Designing a minibinder against a nucleoid-associated protein

A methionine near the start of the target, the first of a back-to-back pair, offers a long, flexible, oily side chain on a helix rich in others like it. The target is a nucleoid-associated protein from the Patescibacteria group, or possibly one domain of it. Nothing here was measured in a lab: structures and outcomes alike were computed.

Target sequence: MANPLKMLGNMGNMMKLQQQAQAVQKELEKEEFTVEQGRIKVIITGAQKVVTVQVDGTDVPELTAAINSAIQMSQQAAAAKLQEVSKQLGLG

Starting binder: ERVSRLSRRNRELLRRLYRRMSRIYIELKRALSDDDDDDDDDDDDLRREMIKMIKKLAKQLVKLYFILTAQ

Folding the sequences together gives this model.
């Protein structure tokens, strides 16, 4: 085991970095991008959250929710993969 | 114009944070993997908190990766 004091320092630094990353992500969430293709209009944030999906000018909130759920599921699977891969590569 | 500058600055900050977080993530994972022989019972609480942190960090790193590579 590495020095416990060093590990506590790393955990503290990580908490600080996580808070900073969340603050920047929150700023990116204020940026909205609109894409129109044919009858479809999509508004998405700079942090990759779908705000609205419209078909012929009508909101389709269940589609918005489904897309965001799919993105979240993909990110969770990628996080699990990251933990697996970093364990094999994790010394470097 | 003004939105473009903020986005670029915010993405640069996020890229620096991503690199630092990745480095500490690797250090924490390595420390956790090497700890098979513990003499101190207080390590159980620290180990549990490290595991929680690593799981949360992995989710954040993936989210940041998507943001930084979606361009």
């Amino acid at each position: 085991m590495a020095n416990p004091l060093k590990m506590l320092g790393n955990m503290g630094n990580m908490m600080k970095l996580q808070q900073q990353a969340q603050a920047v992500q929150k700023e990116l969430e204020k940026e909205e991008f609109t894409v129109e293709q044919g009858r479809i209009k999509v508004i998405i944030t700079g942090a990759q959250k779908v705000v609205t999906v419209q078909v012929d000018g009508t909101d389709v909130p269940e589609l918005t929710a489904a897309i965001n759920s799919a993105i979240q599921m993909s990110q969770q699977a990628a996080a699990a993969k990251l933990q697996e891969v970093s364990k094999q590569l994790g010394l470097g | 114009e003004r939105v473009s500058r903020l986005s670029r600055r915010n993405r640069e900050l996020l890229r620096r944070l991503y690199r630092r977080m990745s480095r500490i993530y690797i250090e924490l994972k390595r420390a956790l993997s090497d700890d098979d022989d513990d003499d101190d019972d207080d390590d159980d609480d620290l180990r549990r908190e490290m595991i929680k942190m690593i799981k949360k960090l992995a989710k954040q790193l993936v989210k940041l990766y998507f943001i930084l590579t979606a361009q």

That methionine is the target's Met14. The 71-residue binder began as two helices joined by an acidic loop, modelled against the target helix carrying Met14 and a second helical stretch from Gln75 to Gln83. At each step, a script mutated the best design so far, called the parent sequence. Mutations always refer to the binder.

Step 1. Asn10→Leu and Ala31→Asp both altered the first helix, where Asn10 lay against the target's Val24 and Leu28, and Ala31 against its Met7. When they were put into the binder, predicted affinity fell, and the parent sequence stayed. The leucine additionally reached the target's Ala21 and Gln25, but the pose shifted: Asp31 met the target's Met1 instead, and the binder's Leu17 left target Gln20 and Ala21. That displacement may have outweighed the added packing.

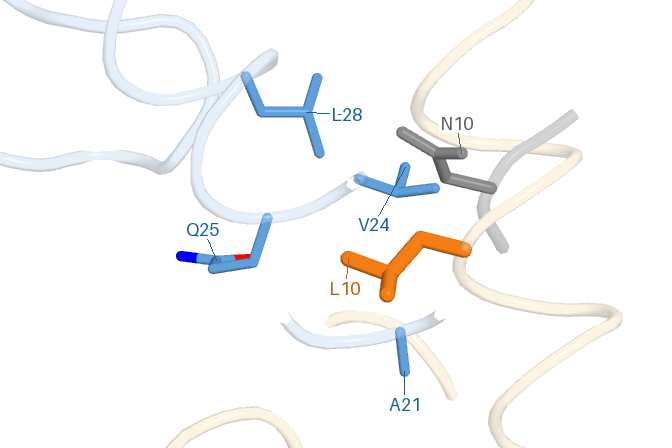
Asn10→Leu by target Ala21, Val24, Gln25 and Leu28, with the old binder overlaid on the new pose (old side chain gray, new orange, target blue). Here and below, any dashes link polar atoms that lie close in one sampled model; the text goes by what most predictions agree on, which may be fewer bonds.

Step 2. Leu61→Trp and Ile67→Ser changed the second helix, where Leu61 touched the target's Leu82, and Ile67 its Gln25 and Ala47. Incorporating them sharply reduced predicted affinity, and they were dropped. No reliable pose emerged. Tryptophan may have been too bulky, or serine too small and polar to replace isoleucine's packing.

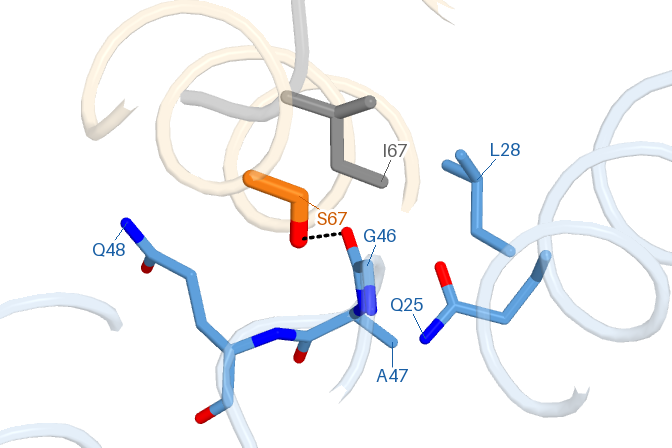
Ile67→Ser near target Gln25, Leu28, Ala47 and Gln48.

Step 3. Leu28→Phe enlarged a first-helix residue that grazed the target's Asn10 and Met11, while Met50→Ala shortened a second-helix residue resting on its Met7 and Met11. The computed verdict was a loss, so neither was kept. Phe28 spread across the target's Met7, Asn10, Met11 and Met14, but Ala50 held only Met7, and the binder's Met21 lost target Met14. The ring perhaps displaced its neighbors without making up for the missing methionine.

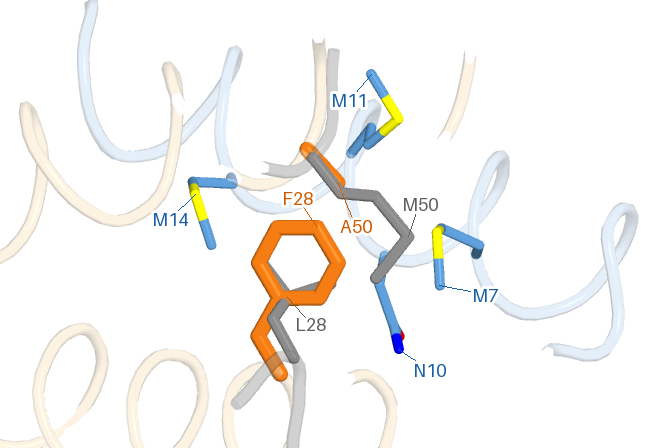
Leu28→Phe and Met50→Ala with target Met7, Asn10, Met11 and Met14.

Step 4. Leu6→Gln and Asp38→Asn replaced loop residues that only brushed the target, at Glu31 and Met1 respectively. The prediction: essentially no change in binding, and no change of parent sequence. Neither new residue made a lasting contact, and the binder's Lys29 lost its hydrogen bond to the backbone of target Gln83. These interactions apparently contributed little at this stage.

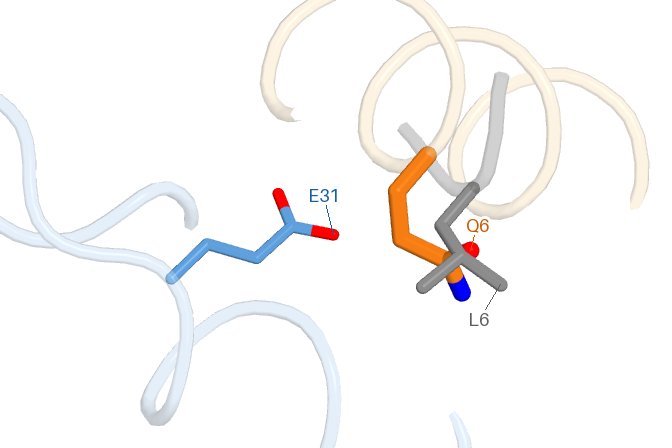
Leu6→Gln near target Glu31.

Step 5. Arg30→Gln and Lys63→Met each removed a positive charge. Arg30, in the first helix, had no steady partner on the target, and Lys63, in the second, skimmed its Gln25 and Gln75. With these introduced, what we saw was far looser predicted binding, and both were discarded. The complex could not be modelled with confidence, which such marginal contacts do not explain.

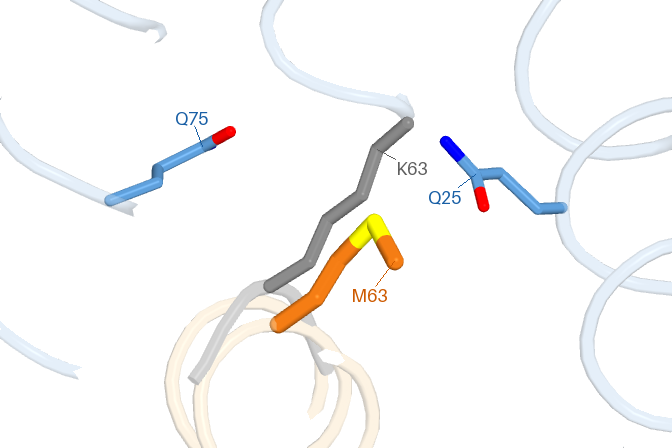
Lys63→Met near target Gln25 and Gln75.

Step 6. Leu14→Phe changed a first-helix residue seated on the target's Ala21 and Val24, and Lys56→Arg a second-helix residue just reaching its Gln18. Once they were made, predicted recognition of the target deteriorated badly, and the parent sequence stood. There was no trustworthy pose to inspect. A rigid ring may fit poorly where the helices meet over small side chains, though the arginine could have contributed.

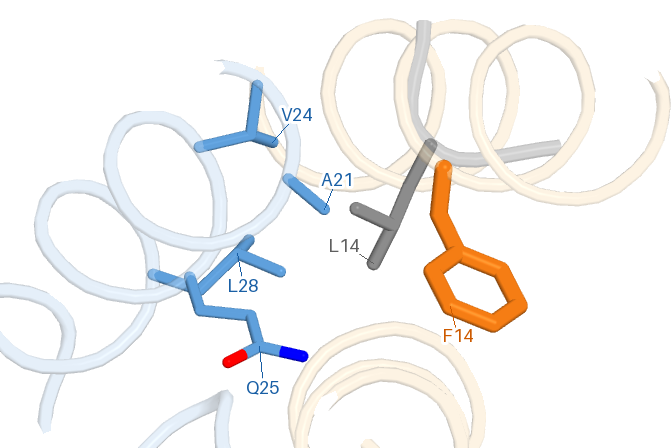
Leu14→Phe laid onto the parent's pose, by target Ala21, Val24, Gln25 and Leu28.

Step 7. Ala31→Asp returned, this time with Leu57→Ala in the second helix. Ala31 had touched the target's Met7, and Leu57 its Met14. When this pair went into the binder, predicted affinity rose, making a new parent sequence. Asp31 stayed on Met7 and hydrogen-bonded to the target's Asn10. Ala57 still touched Met14, while the binder's Leu28 settled onto target Met11 and Met14. A new polar bond and a less crowded fit could both have helped. The aspartate's different fate in step 1 suggests that its partner mutation mattered.

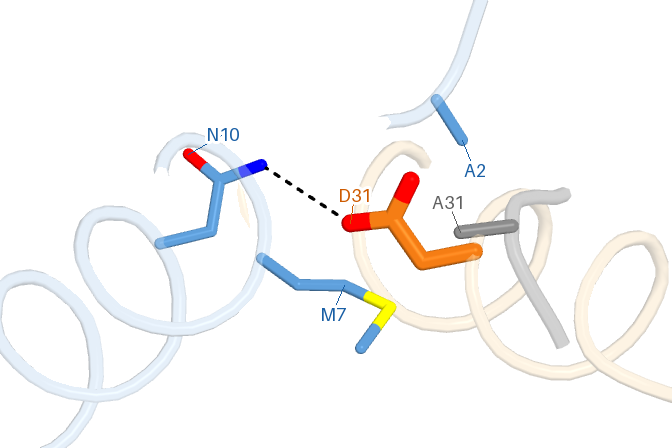
Ala31→Asp with target Ala2, Met7 and Asn10.

Step 8. Met21→Phe and Asp31→Glu both enlarged first-helix residues. Met21 lay across the target's Met14, Leu17 and Gln18, and Asp31 engaged its Met7 and Asn10. Incorporating the pair greatly reduced predicted affinity, so it was set aside. No dependable pose was found. Phenylalanine may lack the flexibility to follow that surface, or glutamate's extra carbon may have fitted poorly.

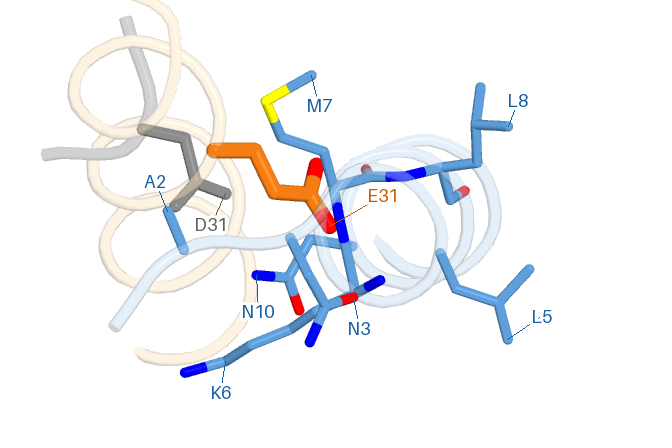
Asp31→Glu laid onto the parent's pose, near target Lys6, Met7 and Asn10.

Step 9. Leu61→Glu and Val62→Asp put acids in the second helix, where Leu61 covered the target's Leu82, and Val62 its Ala78 and Ala79. The computed verdict was a heavy loss, and neither went forward. The binder had no convincing placement. Burying charges against nonpolar side chains costs them their water with little in return, a likely cause here.

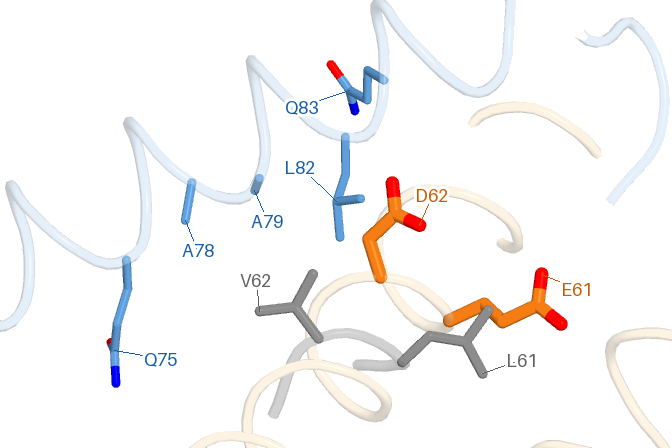
Leu61→Glu and Val62→Asp by target Ala78, Ala79 and Leu82.

Step 10. Ser4→Tyr enlarged a residue in the N-terminal loop that had no regular contact with the target. Ile24→Ala trimmed a first-helix residue lying on the target's Asn10 and Met14. The prediction: a better binder, which became the parent sequence. Tyr4 reached the target's Phe33 and Gln48, while Ala24 only grazed its Asn13, Met14 and Leu17. The new aromatic contact, the extra room between helices, or both may have been responsible.

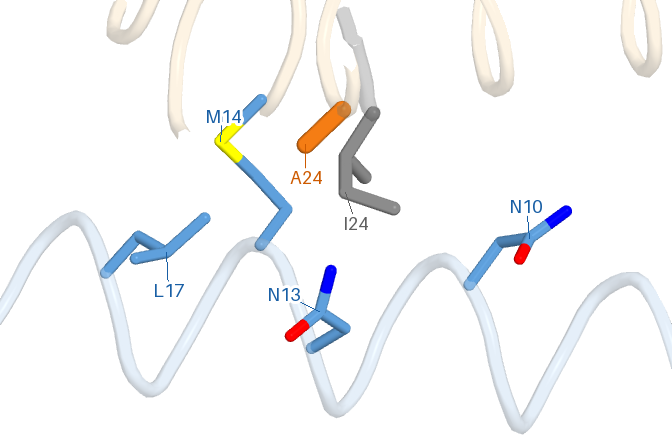
Ile24→Ala with target Asn10, Asn13, Met14 and Leu17.

Step 11. Lys56→Arg and Ile67→Leu were conservative swaps in the second helix. Lys56 now rested on the target's Gln18, and Ile67 on its Leu28, Ala47 and Gln48. With both introduced, we saw looser predicted binding, so the parent sequence remained. Arg56 kept Gln18, but Leu67 lost Ala47. Leucine branches farther from the backbone than isoleucine and may fill that corner less well.

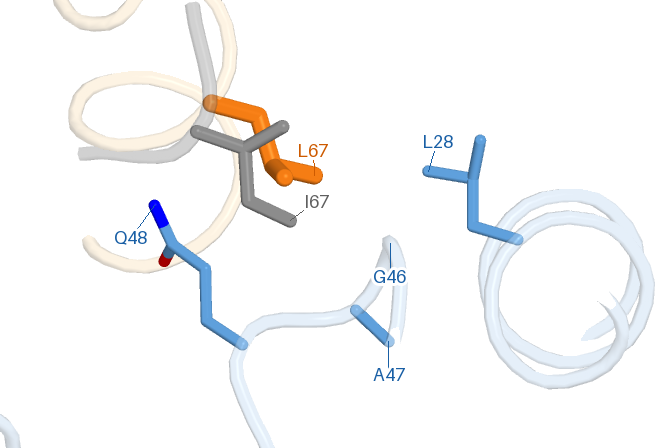
Ile67→Leu with target Leu28, Gly46, Ala47 and Gln48.

Step 12. Asp35→Lys reversed a charge in the acidic loop, at a residue touching the target's Met7. Val62→Pro replaced a second-helix residue contacting its Gln75, Ala78 and Ala79. Once they were made, predicted recognition deteriorated sharply, and both were rejected. Lys35 barely reached Met7, and Pro62 lost Ala78. Proline cannot donate a helical backbone hydrogen bond, so it may have distorted this part of the binder.

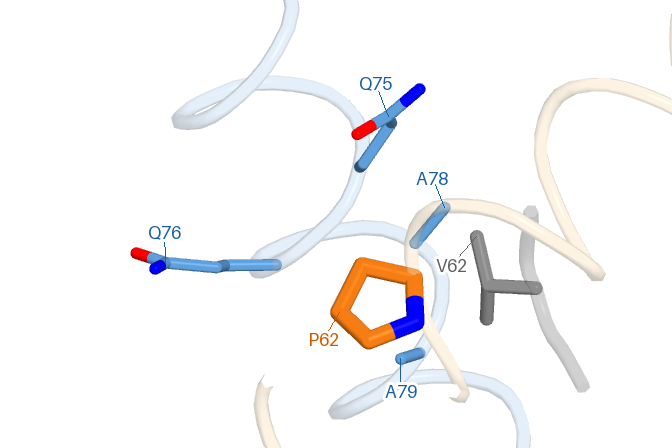
Val62→Pro with target Gln75, Ala78 and Ala79.

Step 13. Val3→Thr changed an N-terminal loop residue touching the target's Val35, and Ala24→Phe enlarged the alanine skimming its Asn13, Met14 and Leu17. When these were put into the binder, predicted affinity fell steeply, and neither was retained. Thr3 lost its hold, whereas Phe24 pressed on all three of alanine's neighbors and on the target's Asn10. Added contact need not mean a better fit: the ring may have crowded the helices, although the lost valine packing could also matter.

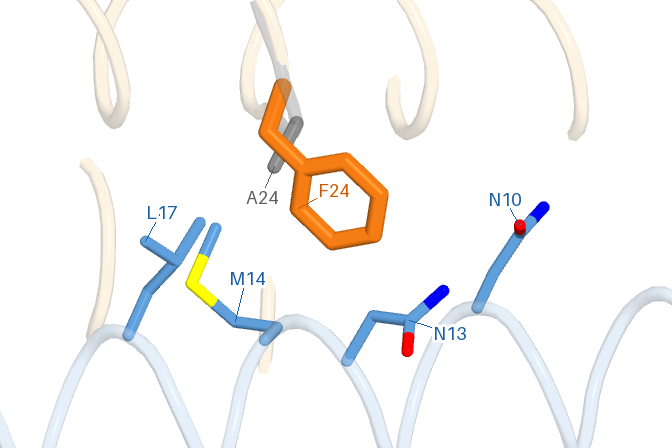
Ala24→Phe with target Asn10, Asn13, Met14 and Leu17.

Step 14. Asp35→Lys and Ile67→Leu were now combined. In the parent sequence, Asp35 touched the target's Met7, and Ile67 its Leu28, Ala47 and Gln48. Incorporating them reduced predicted affinity, so they were dropped. Lys35 only brushed the target's Met1 and Met7, and Leu67 again missed Ala47. The repeat strengthened the case for isoleucine, though lysine may also be unwelcome near the target's positively charged Lys6.

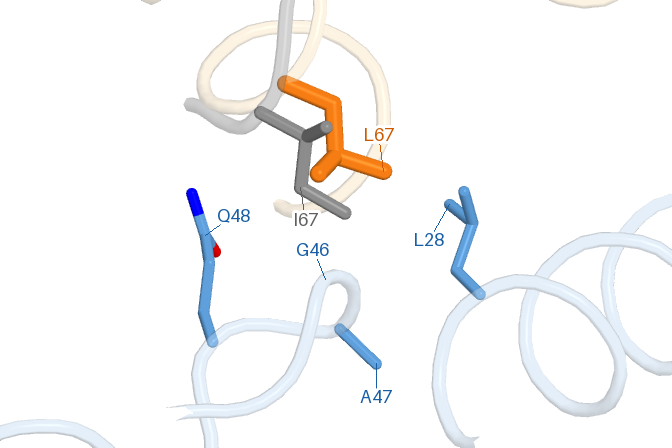
Ile67→Leu near target Leu28, Ala47 and Gln48.

Step 15. Lys56→Ser and Val62→Ala shortened two second-helix residues, the first lying on the target's Gln18 and the second on its Gln75, Ala78 and Ala79. The computed verdict was a loss, leaving the parent sequence in place. Ser56 hydrogen-bonded to Gln18, but Ala62 no longer reached Gln75, and the binder's Met53 lost a backbone hydrogen bond with Gln18. The new bond probably could not offset the thinner packing.

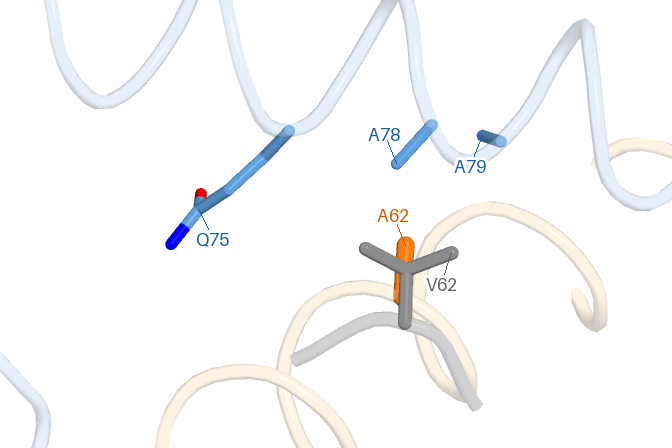
Val62→Ala with target Gln75, Ala78 and Ala79.

Step 16. Asp31→Val replaced the aspartate that by now formed a salt bridge with the target's Lys6, besides engaging its Met7 and Asn10. Phe66→Met changed a second-helix residue that lay on the target's Gln75 and Ala78 and made a backbone hydrogen bond with its Gln48. The prediction: about the same binding, so the parent sequence was kept. Val31 packed against Lys6 and Met7, and Met66 retained Gln75 and the backbone bond. Nonpolar packing may have substituted for the aspartate's polar bonds.

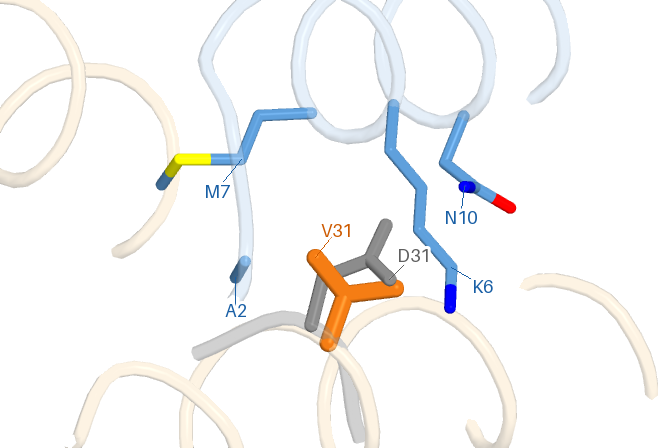
Asp31→Val with target Lys6, Met7 and Asn10.

Step 17. Leu17→Val shortened a first-helix residue resting on the target's Gln20, Ala21 and Val24, and Asp38→Glu lengthened a loop residue with no stable partner. With these introduced, we saw tighter predicted binding, and both were carried forward. Val17 kept the same neighbors, and Glu38 remained free. The binder's Met21 regained target Met14 and Gln18, but that had also happened in weaker variants, so the contacts do not clearly explain the gain.

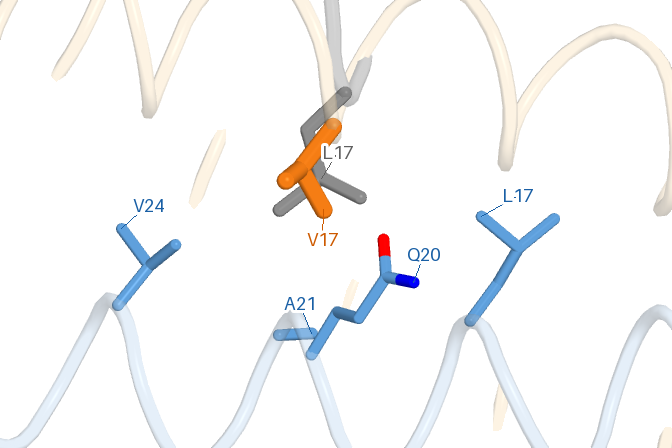
Leu17→Val with target Leu17, Gln20, Ala21 and Val24.

The design from step 17 was the best overall, carrying Ser4→Tyr, Leu17→Val, Ile24→Ala, Ala31→Asp, Asp38→Glu and Leu57→Ala. It was predicted to bind far better than the starting binder, with a confidently modelled interface.

Final binder: ERVYRLSRRNRELLRRVYRRMSRAYIELKRDLSDDDDEDDDDDDDLRREMIKMIKKAAKQLVKLYFILTAQ

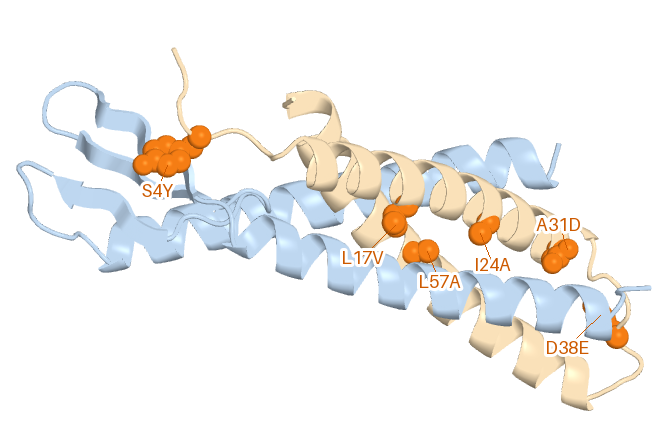
The whole final complex, with the target pale blue, the binder pale orange and the side chains that differ from the start as orange spheres.

What does this target want? Mutations came in pairs, so single-position preferences remain inferences. Around the target's Met7, Met11 and Met14, the predictions favor flexible nonpolar side chains, supplied by the binder's Met21, Leu28, Met50 and Met53, with small alanines at 24 and 57. Farther along that helix, the binder's Leu14 and Val17 suit the target's Val24. The binder's Leu61 and Val62 cover the target's Ala78, Ala79 and Leu82, and isoleucine at 67 appears to fit target Ala47 better than leucine does.

At the edges, the predictions favor the binder's Tyr4 on target Phe33 and its Lys56 beside target Gln18. Binder position 31 accepts an aspartate facing the target's Lys6 and Asn10, though a variant with valine did about as well. They argue against aromatic rings at binder positions 14, 21, 24, 28 and 61, acids at 61 and 62, proline or alanine at 62, and lysine at 35. Overall, they favor compact or pliable side chains that let the helices lie close together.